# Sequence variation at the interface of a nanobody against a *Didymella rabiei* metal ion binding protein

The target was a metal ion binding protein from *Didymella rabiei*; the sequence used may be one domain of it. The binder was a nanobody, a single antibody domain that contacts its target mainly through three loops, CDR1, CDR2 and CDR3. All structures and binding outcomes described here were computed by models; none was measured. Residues are numbered sequentially along each chain, so nanobody positions do not follow an antibody numbering scheme.

Target sequence: MDDMDSLSETEIGELRAADNQYVLLLIDVHTHMFSEFLMYRGSQMVGRKDMRGRLHDAVKHHTDKLDPSVSATCRVVVRGYYDIEALAEPMRDRVPRFAATLSAMDPYFDFTYVLGEAAVEQKIVDLYSAVTKDENCKHILLAA

Starting nanobody sequence: EVQLVESGGGLVQAGGSLRLSCVASGITFPLIELAWYRQPPGNERDWVATIILRQTTYADSVKGRFTVSRDNAKNTLYLQMNSLEPEDTATYYCWDNTNKIWGQGTLVTVSS

Computed backbone of the complex, before any changes:
Amino acid sequence: MDDMDSLSETEIGELRAADNQYVLLLIDVHTHMFSEFLMYRGSQMVGRKDMRGRLHDAVKHHTDKLDPSVSATCRVVVRGYYDIEALAEPMRDRVPRFAATLSAMDPYFDFTYVLGEAAVEQKIVDLYSAVTKDENCKHILLAA
Amino acid sequence: EVQLVESGGGLVQAGGSLRLSCVASGITFPLIELAWYRQPPGNERDWVATIILRQTTYADSVKGRFTVSRDNAKNTLYLQMNSLEPEDTATYYCWDNTNKIWGQGTLVTVSS
């Protein structure tokens, strides 16, 4: 039925068929908190695992406190968005490199650039609106 | 735990204006979707307006008269109500769709 996403759906199914729950973290990369985190950690970091692991652990810690009914194996899905033309140096070089690295390291992490004013917000709103209907999505969080 | 507290309700004459506030506390992540509902005396709770990030939608009965906005630094949702009519008399509730919680409500009475 949904054959266009079959590889992604198949990979998710093979990873954990018995646990379909996930928490979605939406990231506006242009936020002051996220930009400062990248700049501070990025200069130290060839270890993208620190950022990946920190995001994962922060989301799990938060959702475990809020909703203990969420499965211990609940996946953390991360979707980040940025307008590459709105980035200033040095972030114009750093953000795409971190995005590619994080996306390559975790099948549930994906960072995507968009073009145009307000396009980041519109992409976030569109994904939120689609996912809020998904019963398997237990929580939707925004890093801003 | 997340809590929502509405304020700004009161008595106002028809044609007047009020600004309602809804302050969120106990949040770690910014709220994404917030809404205003109202419950007229003896009636069911009706949708008034929704804001997702900065994108707004309104019930037909309030378009052009009511404006929803938010201040993320203060974790506050606002409802600016202009050109109030007696039919706007209701208890107004803030709804957080992220955490599925309601505020306690603030009463607005519009007298003729």

In the starting model, the nanobody lay across a largely nonpolar surface formed by target strands and flanking helices. In CDR1, F29 touched target L25, H62 and L141, while I32 reached Y128, I140, L141 and L142. E33 hydrogen-bonded to target Y128, as did N97 from CDR3. CDR2 met a more polar helical edge: I52 and L53 covered nonpolar side chains around V125, R54 formed a salt bridge with E121, and Q55 hydrogen-bonded to Q122. Each variant below was compared with the parent, meaning the best design at that point.

## 1. I32Y/R54G

This variant changed two loops. In the parent, I32 in CDR1 sat against target Y128, I140, L141 and L142, and R54 in CDR2 paired its positive charge with E121. Computed binding went down by a large margin, and the parent was kept. The model gave no dependable placement for either new residue. Glycine has no side chain with which to replace the salt bridge, which probably contributed, but the separate effect of tyrosine was not resolved.

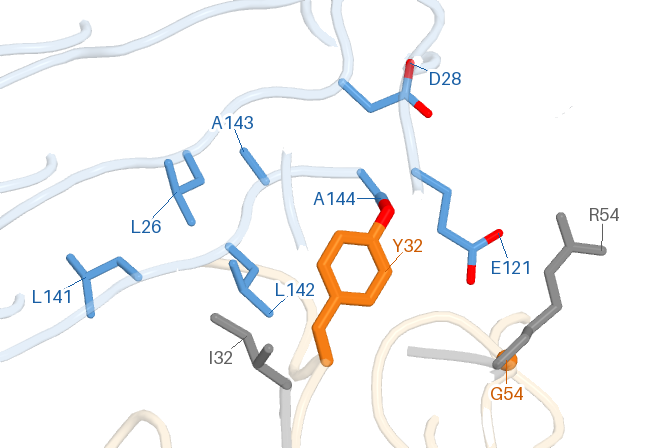
Close-up of I32Y and R54G, with the old side chains gray, the new ones orange and target residues including E121, L141 and L142 blue. The close-ups each come from a single predicted structure, whose polar contacts are dashed; the description keeps to bonds found in a majority of the models.

## 2. E33F/L53Y/Q55L

The next variant replaced E33, which hydrogen-bonded to target Y128; L53, which lay against E121, I124 and V125; and Q55, which hydrogen-bonded to Q122 and touched V125. The predicted effect was negative, and the parent stayed unchanged. No new contacts could be read with confidence. Phenylalanine and leucine cannot make the side-chain hydrogen bonds available to glutamate and glutamine, a likely cost, although the three changes were not separated.

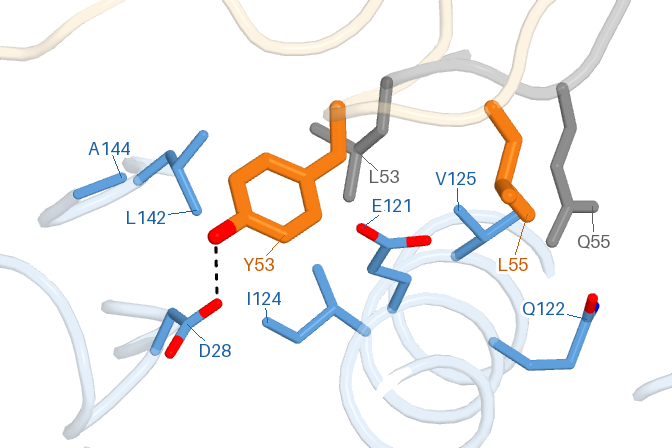
Close-up of L53Y and Q55L near target residues E121, Q122, I124 and V125.

## 3. P30S

Here a single CDR1 residue was changed. P30 had only marginal contact with target L142 and A144 at the end of a strand. With serine in its place, computed binding went up, and P30S was carried forward into the parent. S30 formed a backbone-to-backbone hydrogen bond with L142, and its side chain hydrogen-bonded to the backbone of A144. F29 also gained contact with V59, while T28 lost contact with H62. The likely advantage was that serine offered hydrogen-bonding groups that proline lacks.

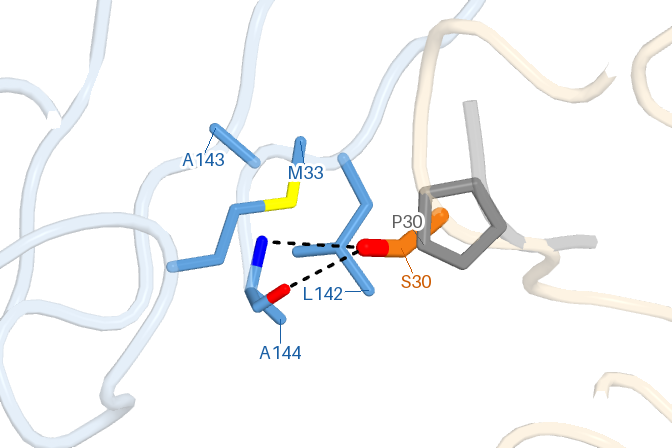
Close-up of P30S beside target residues L142, A143 and A144.

## 4. I32V

This change shortened a nonpolar CDR1 side chain that touched target Y128, I140, L141 and L142. Computed binding fell sharply, so I32 was retained. V32 kept its contacts with Y128, I140 and L142 but lost L141. Elsewhere, F29 gained A58 and L53 gained L142. The smaller side chain may have filled the site less well, but with only one contact lost and two gained, the contacts do not account for so large a drop.

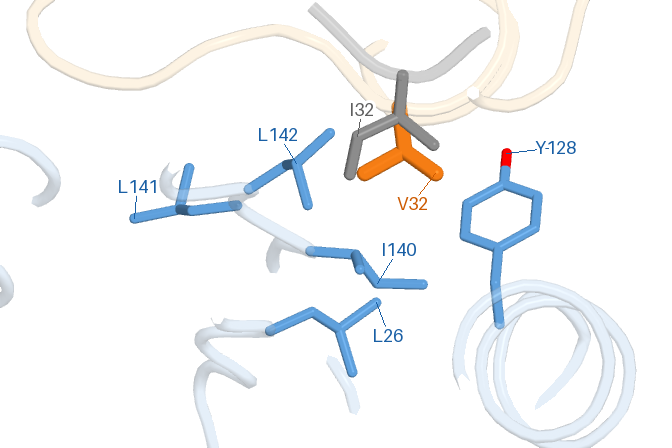
Close-up of I32V among target residues Y128, I140, L141 and L142.

## 5. F29W/L53K/Q55D

Three contact residues were changed together. F29 lay among target L25, V59, H62, L141 and L142; L53 covered E121, I124 and V125; and Q55 hydrogen-bonded to Q122 while touching V125. The predicted effect was strongly negative, and none of the changes was kept. The new side chains had no reliable modelled position. Placing a charged lysine where leucine had met I124 and V125 was probably unfavorable, but its share of the loss cannot be isolated.

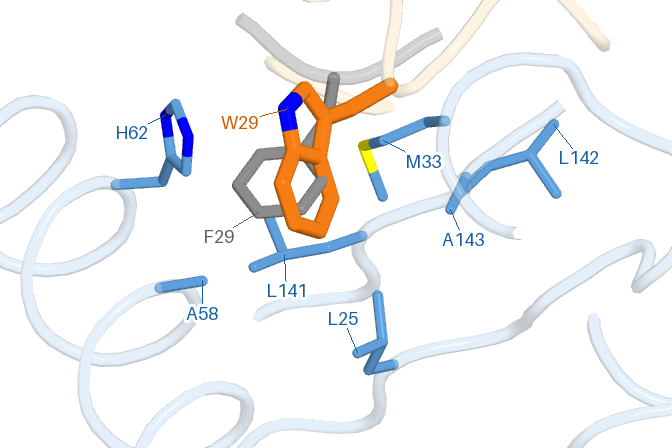
Close-up of F29W near target residues L25, A58, H62, L141 and L142.

## 6. S30G/L53I/T98R

This variant altered all three loops. S30 supplied the hydrogen bonds to target L142 and A144 described above, L53 touched E121, I124 and V125, and T98 in CDR3 had slight contact with L66, H139, I140 and L141. The model ranked the variant far below the parent, which was retained. Its contacts were too uncertain to interpret. Glycine removed the side chain that had bonded to the backbone of A144, a plausible loss, while the contributions of isoleucine and arginine remained unresolved.

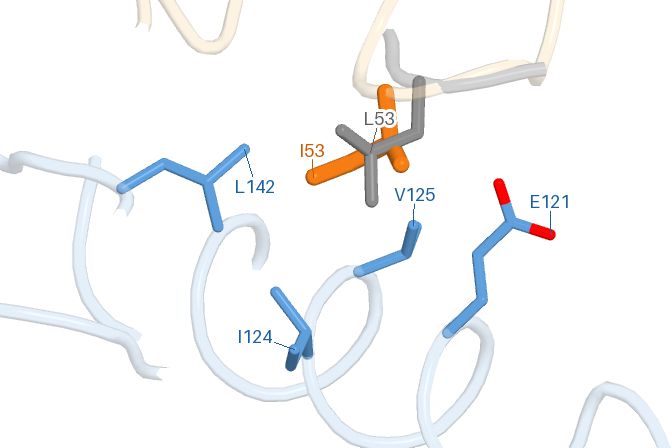
Close-up of L53I near target residues E121, I124, V125 and L142.

## 7. F29Y/I32Y/R54Y

Tyrosine was introduced at three positions: F29, in the nonpolar site around target L25, V59, L141 and L142; I32, against Y128 and the neighboring strand; and R54, in its salt bridge with E121. Computed binding dropped heavily, leaving the parent as it was. The new side chains were not confidently placed. Neutral tyrosine could not preserve the charge pairing of R54, which may have been one cost among several.

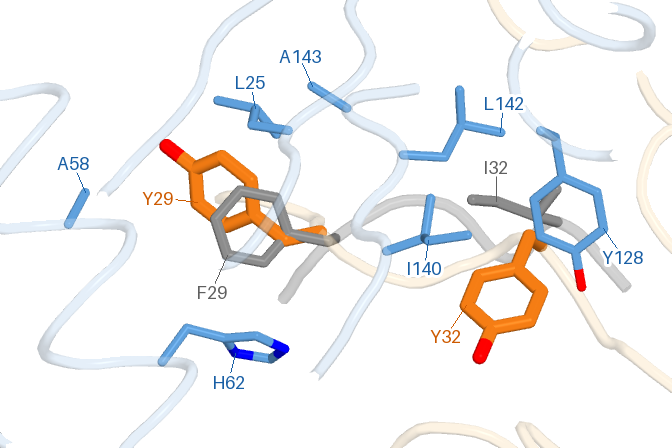
Close-up of F29Y and I32Y near target residues L25, H62, Y128, I140 and L142.

## 8. L31I/I32V/T98G

Two neighboring CDR1 residues and one CDR3 residue were changed. L31 had only slight contact with target L142, I32 touched Y128, I140, L141 and L142, and T98 made weak contact with L66, H139, I140 and L141. This time the predicted effect was positive, and all three changes entered the parent. V32 kept only Y128 and L142, but G98 gained backbone hydrogen bonds to Y128 and I140. V2 newly met L66, I27 met H62, and the backbone of T28 bonded to H62. S30 lost its bond to A144, and I52 lost Y128. The small glycine may have allowed the CDR3 backbone closer to the target, though the gain belongs to the combination.

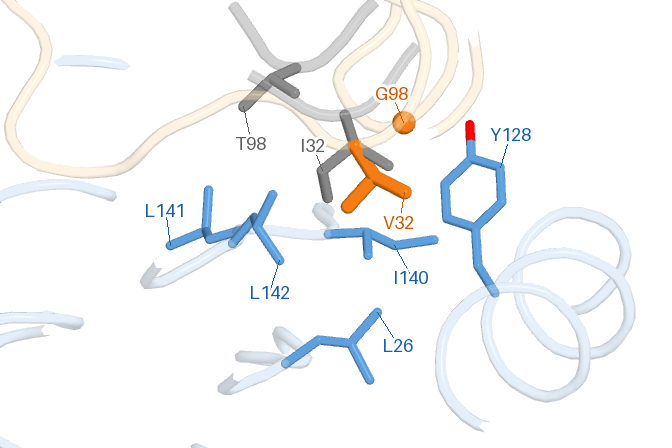
Close-up of I32V and T98G near target residues Y128, I140, L141 and L142.

## 9. F29D/S30T/E33F

In the updated parent, F29 was surrounded by target L25, A58, V59, H62, L141, L142 and A143. S30 shared a backbone hydrogen bond with L142, and E33 hydrogen-bonded to Y128. Changing all three made computed binding much weaker, so the parent was unchanged. No trustworthy contacts emerged. A negatively charged aspartate was probably ill suited to the mainly nonpolar surroundings of F29, but the other two changes may also have contributed.

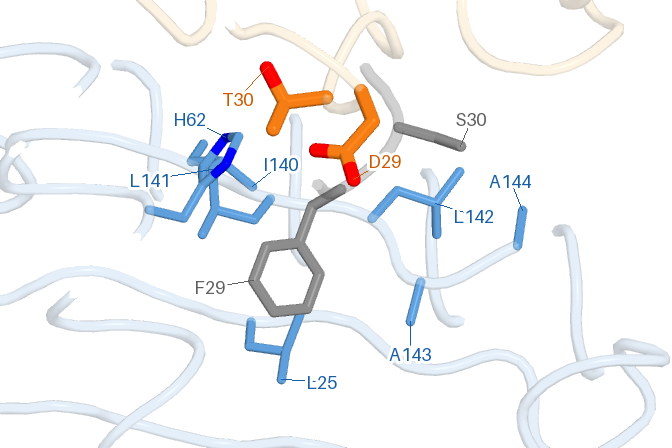
Close-up of F29D and S30T near target residues L25, H62, L141, L142 and A144.

## 10. F29A/V32W

This variant reduced one CDR1 side chain and enlarged another. F29 filled the site bounded by target L25, A58, V59, H62 and the L141–A143 strand, whereas V32 touched Y128 and L142. The predicted effect was again strongly negative, and both original residues stayed. The new contacts could not be assigned reliably. Alanine is much smaller than phenylalanine and probably left much of that site unfilled; the effect of tryptophan was not separated.

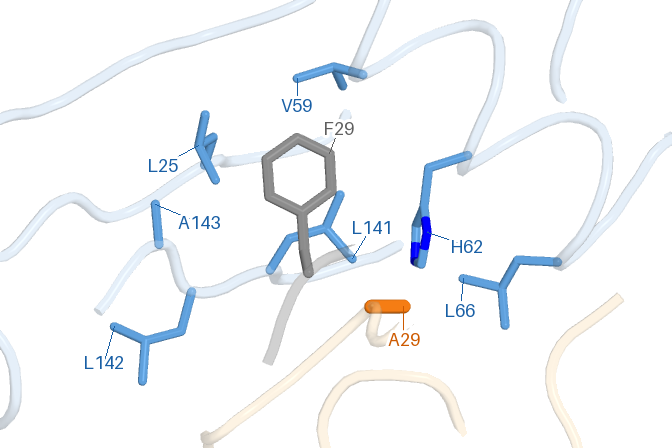
Close-up of F29A, with the variant laid onto the earlier design's pose, near target residues L25, V59, H62, L141 and L142.

## 11. R54L

A single CDR2 change tested the residue that formed a salt bridge with target E121. Leucine at this position caused a large fall in computed binding, and R54 was retained. L54 had only slight contact with E121. The simplest inference is that a nonpolar side chain could not replace the charge pairing with glutamate.

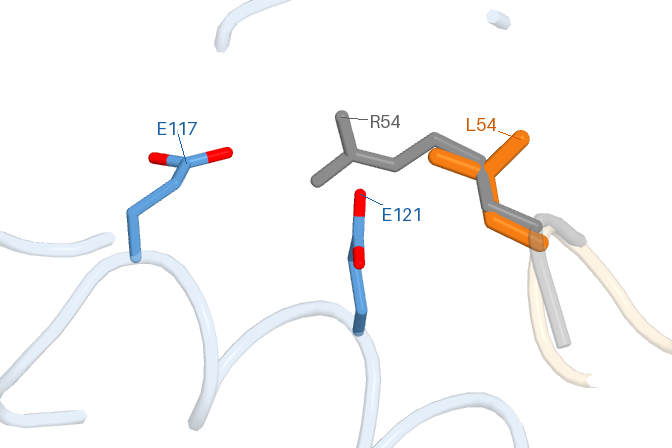
Close-up of R54L near target residues E117 and E121.

## 12. N99T

N99 in CDR3 touched target L66 and H139, and its side chain hydrogen-bonded to H139 and to the backbone of I140. With threonine there instead, computed binding was far lower, and N99 remained in the parent. T99 still met L66 and made a backbone hydrogen bond to H139, but both side-chain hydrogen bonds disappeared. T28 also lost its backbone bond to H62. Threonine lacks asparagine's amide group, which probably explains part of the loss.

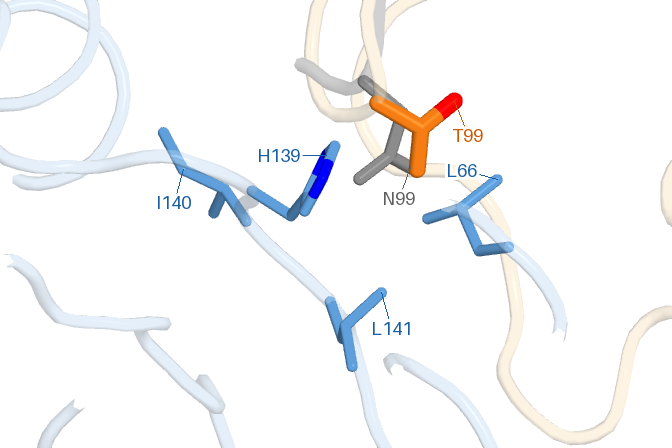
Close-up of N99T near target residues L66, H139, I140 and L141.

## 13. F29W

This change enlarged the aromatic side chain in the site lined by target L25, A58, V59, H62, L141, L142 and A143. Computed binding decreased, and F29 was kept. W29 retained most of these contacts but lost L142, while T28 lost both its contact and its backbone hydrogen bond with H62. Tryptophan's greater bulk may have disturbed the local fit.

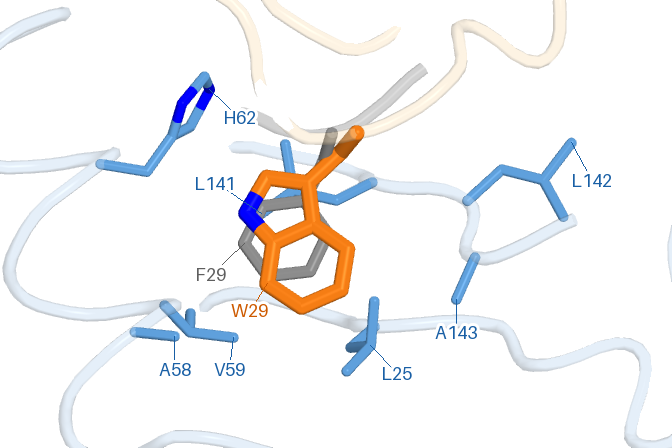
Close-up of F29W near target residues L25, A58, V59, H62, L141 and L142.

## 14. I31L/V32I

The two neighboring CDR1 residues were returned to their starting identities while G98 was kept. I31 had slight contact with target L142, and V32 touched Y128 and L142. The result was a large predicted loss, so I31 and V32 remained in the parent. I32 regained I140, but N99 lost its hydrogen bond to the backbone of I140. That loss may have outweighed the added nonpolar contact; the pair of changes does not show which residue was responsible.

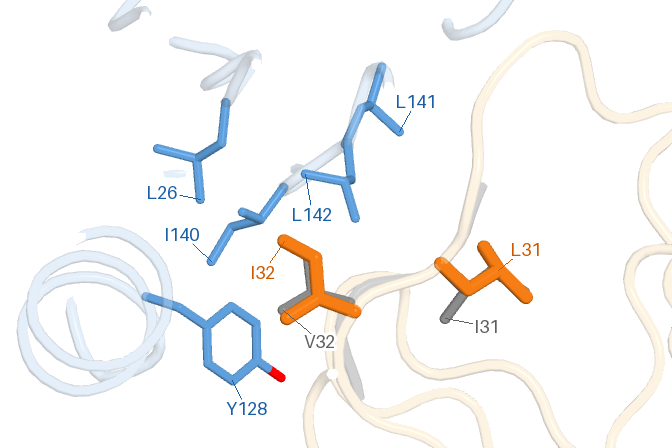
Close-up of V32I and I31L near target residues Y128, I140, L141 and L142.

## 15. R54S/I101L

R54 formed the salt bridge with target E121, and I101 in CDR3 touched L66. After both were changed, computed binding went up, and S54 and L101 were carried into the parent. S54 hydrogen-bonded to E121 through both its backbone and its side chain, while L101 had only slight contact with L66. The backbone of F29 also gained a hydrogen bond to H62. Serine's small polar side chain probably suited E121, but the benefit cannot be assigned to either change alone.

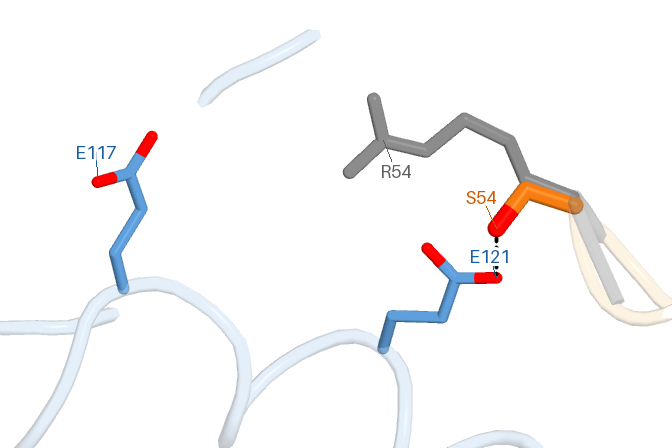
Close-up of R54S near target residues E117 and E121.

## 16. V32I/E33Q/S54R

The last variant changed V32, which touched target Y128 and L142; E33, which hydrogen-bonded to Y128; and S54, with its two hydrogen bonds to E121. The predicted effect was negative, and the parent was retained. I32 and Q33 preserved the listed contacts of the residues they replaced, and R54 restored the salt bridge. However, F29 lost its backbone bond to H62, L53 lost L142, and N99 lost its bond to the backbone of I140. These losses may have outweighed the restored charge pairing, but no single change can be blamed.

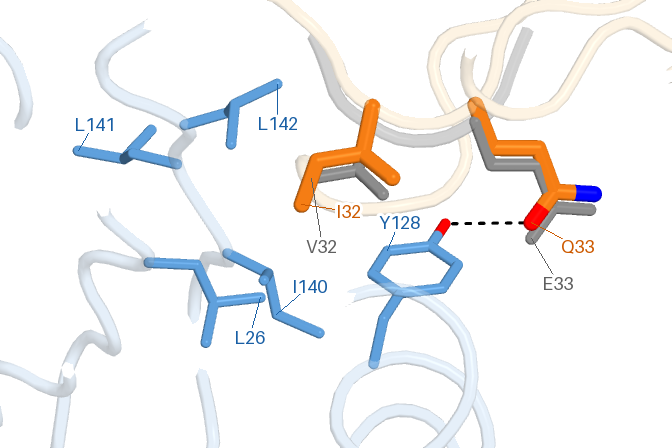
Close-up of V32I and E33Q near target residues Y128, I140, L141 and L142.

## The final design

The best design was therefore the parent from variant 15. It carried P30S, L31I, I32V, R54S, T98G and I101L, and its computed binding was far better than that of the starting nanobody.

Final nanobody sequence: EVQLVESGGGLVQAGGSLRLSCVASGITFSIVELAWYRQPPGNERDWVATIILSQTTYADSVKGRFTVSRDNAKNTLYLQMNSLEPEDTATYYCWDNGNKLWGQGTLVTVSS

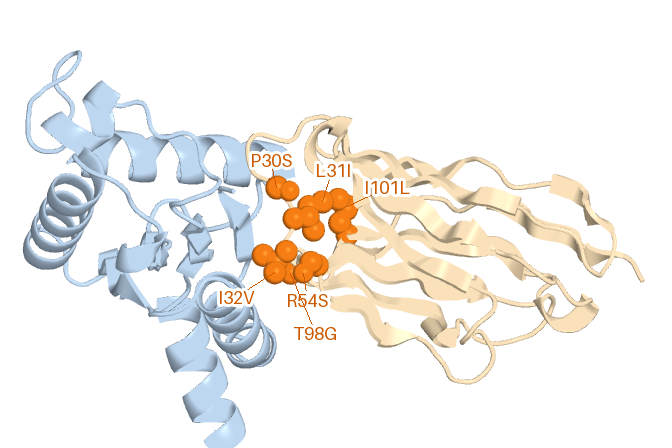
The whole final complex, with the target pale blue, the binder pale orange and the side chains that differ from the start shown as orange spheres.

## What this target wants from a binder

The predictions favored a nonpolar CDR1 center framed by precise polar contacts. Position 29 called for phenylalanine, which filled the site between target L25, the A58–H62 helix and the L141–A143 strand. Tryptophan alone was worse there, and alanine, aspartate and tyrosine appeared only in losing combinations. At position 30, serine clearly outperformed proline. Position 32 depended on context: valine lost alone but was favored alongside I31 and G98, so its size should be chosen with its neighbors.

Near target E121, position 54 needed a side chain able to answer a charged, polar group. Arginine and serine both did so, whereas leucine clearly failed. Serine was present in the best design, although its advantage over arginine was never isolated. The neighboring L53 and Q55 supplied nonpolar contact and a hydrogen bond to Q122, but their replacements were tested only in groups.

In CDR3, the predictions supported asparagine at position 99 for its side-chain hydrogen bonds to H139 and I140, and tentatively a small glycine at 98, where backbone bonds formed. E33 is best kept for its bond to Y128, though evidence against its replacements is also confounded. Overall, the predictions advise against charge in the F29 site, against a purely nonpolar side chain facing E121, and against judging a change by its own contacts alone, since losses often appeared at neighboring residues.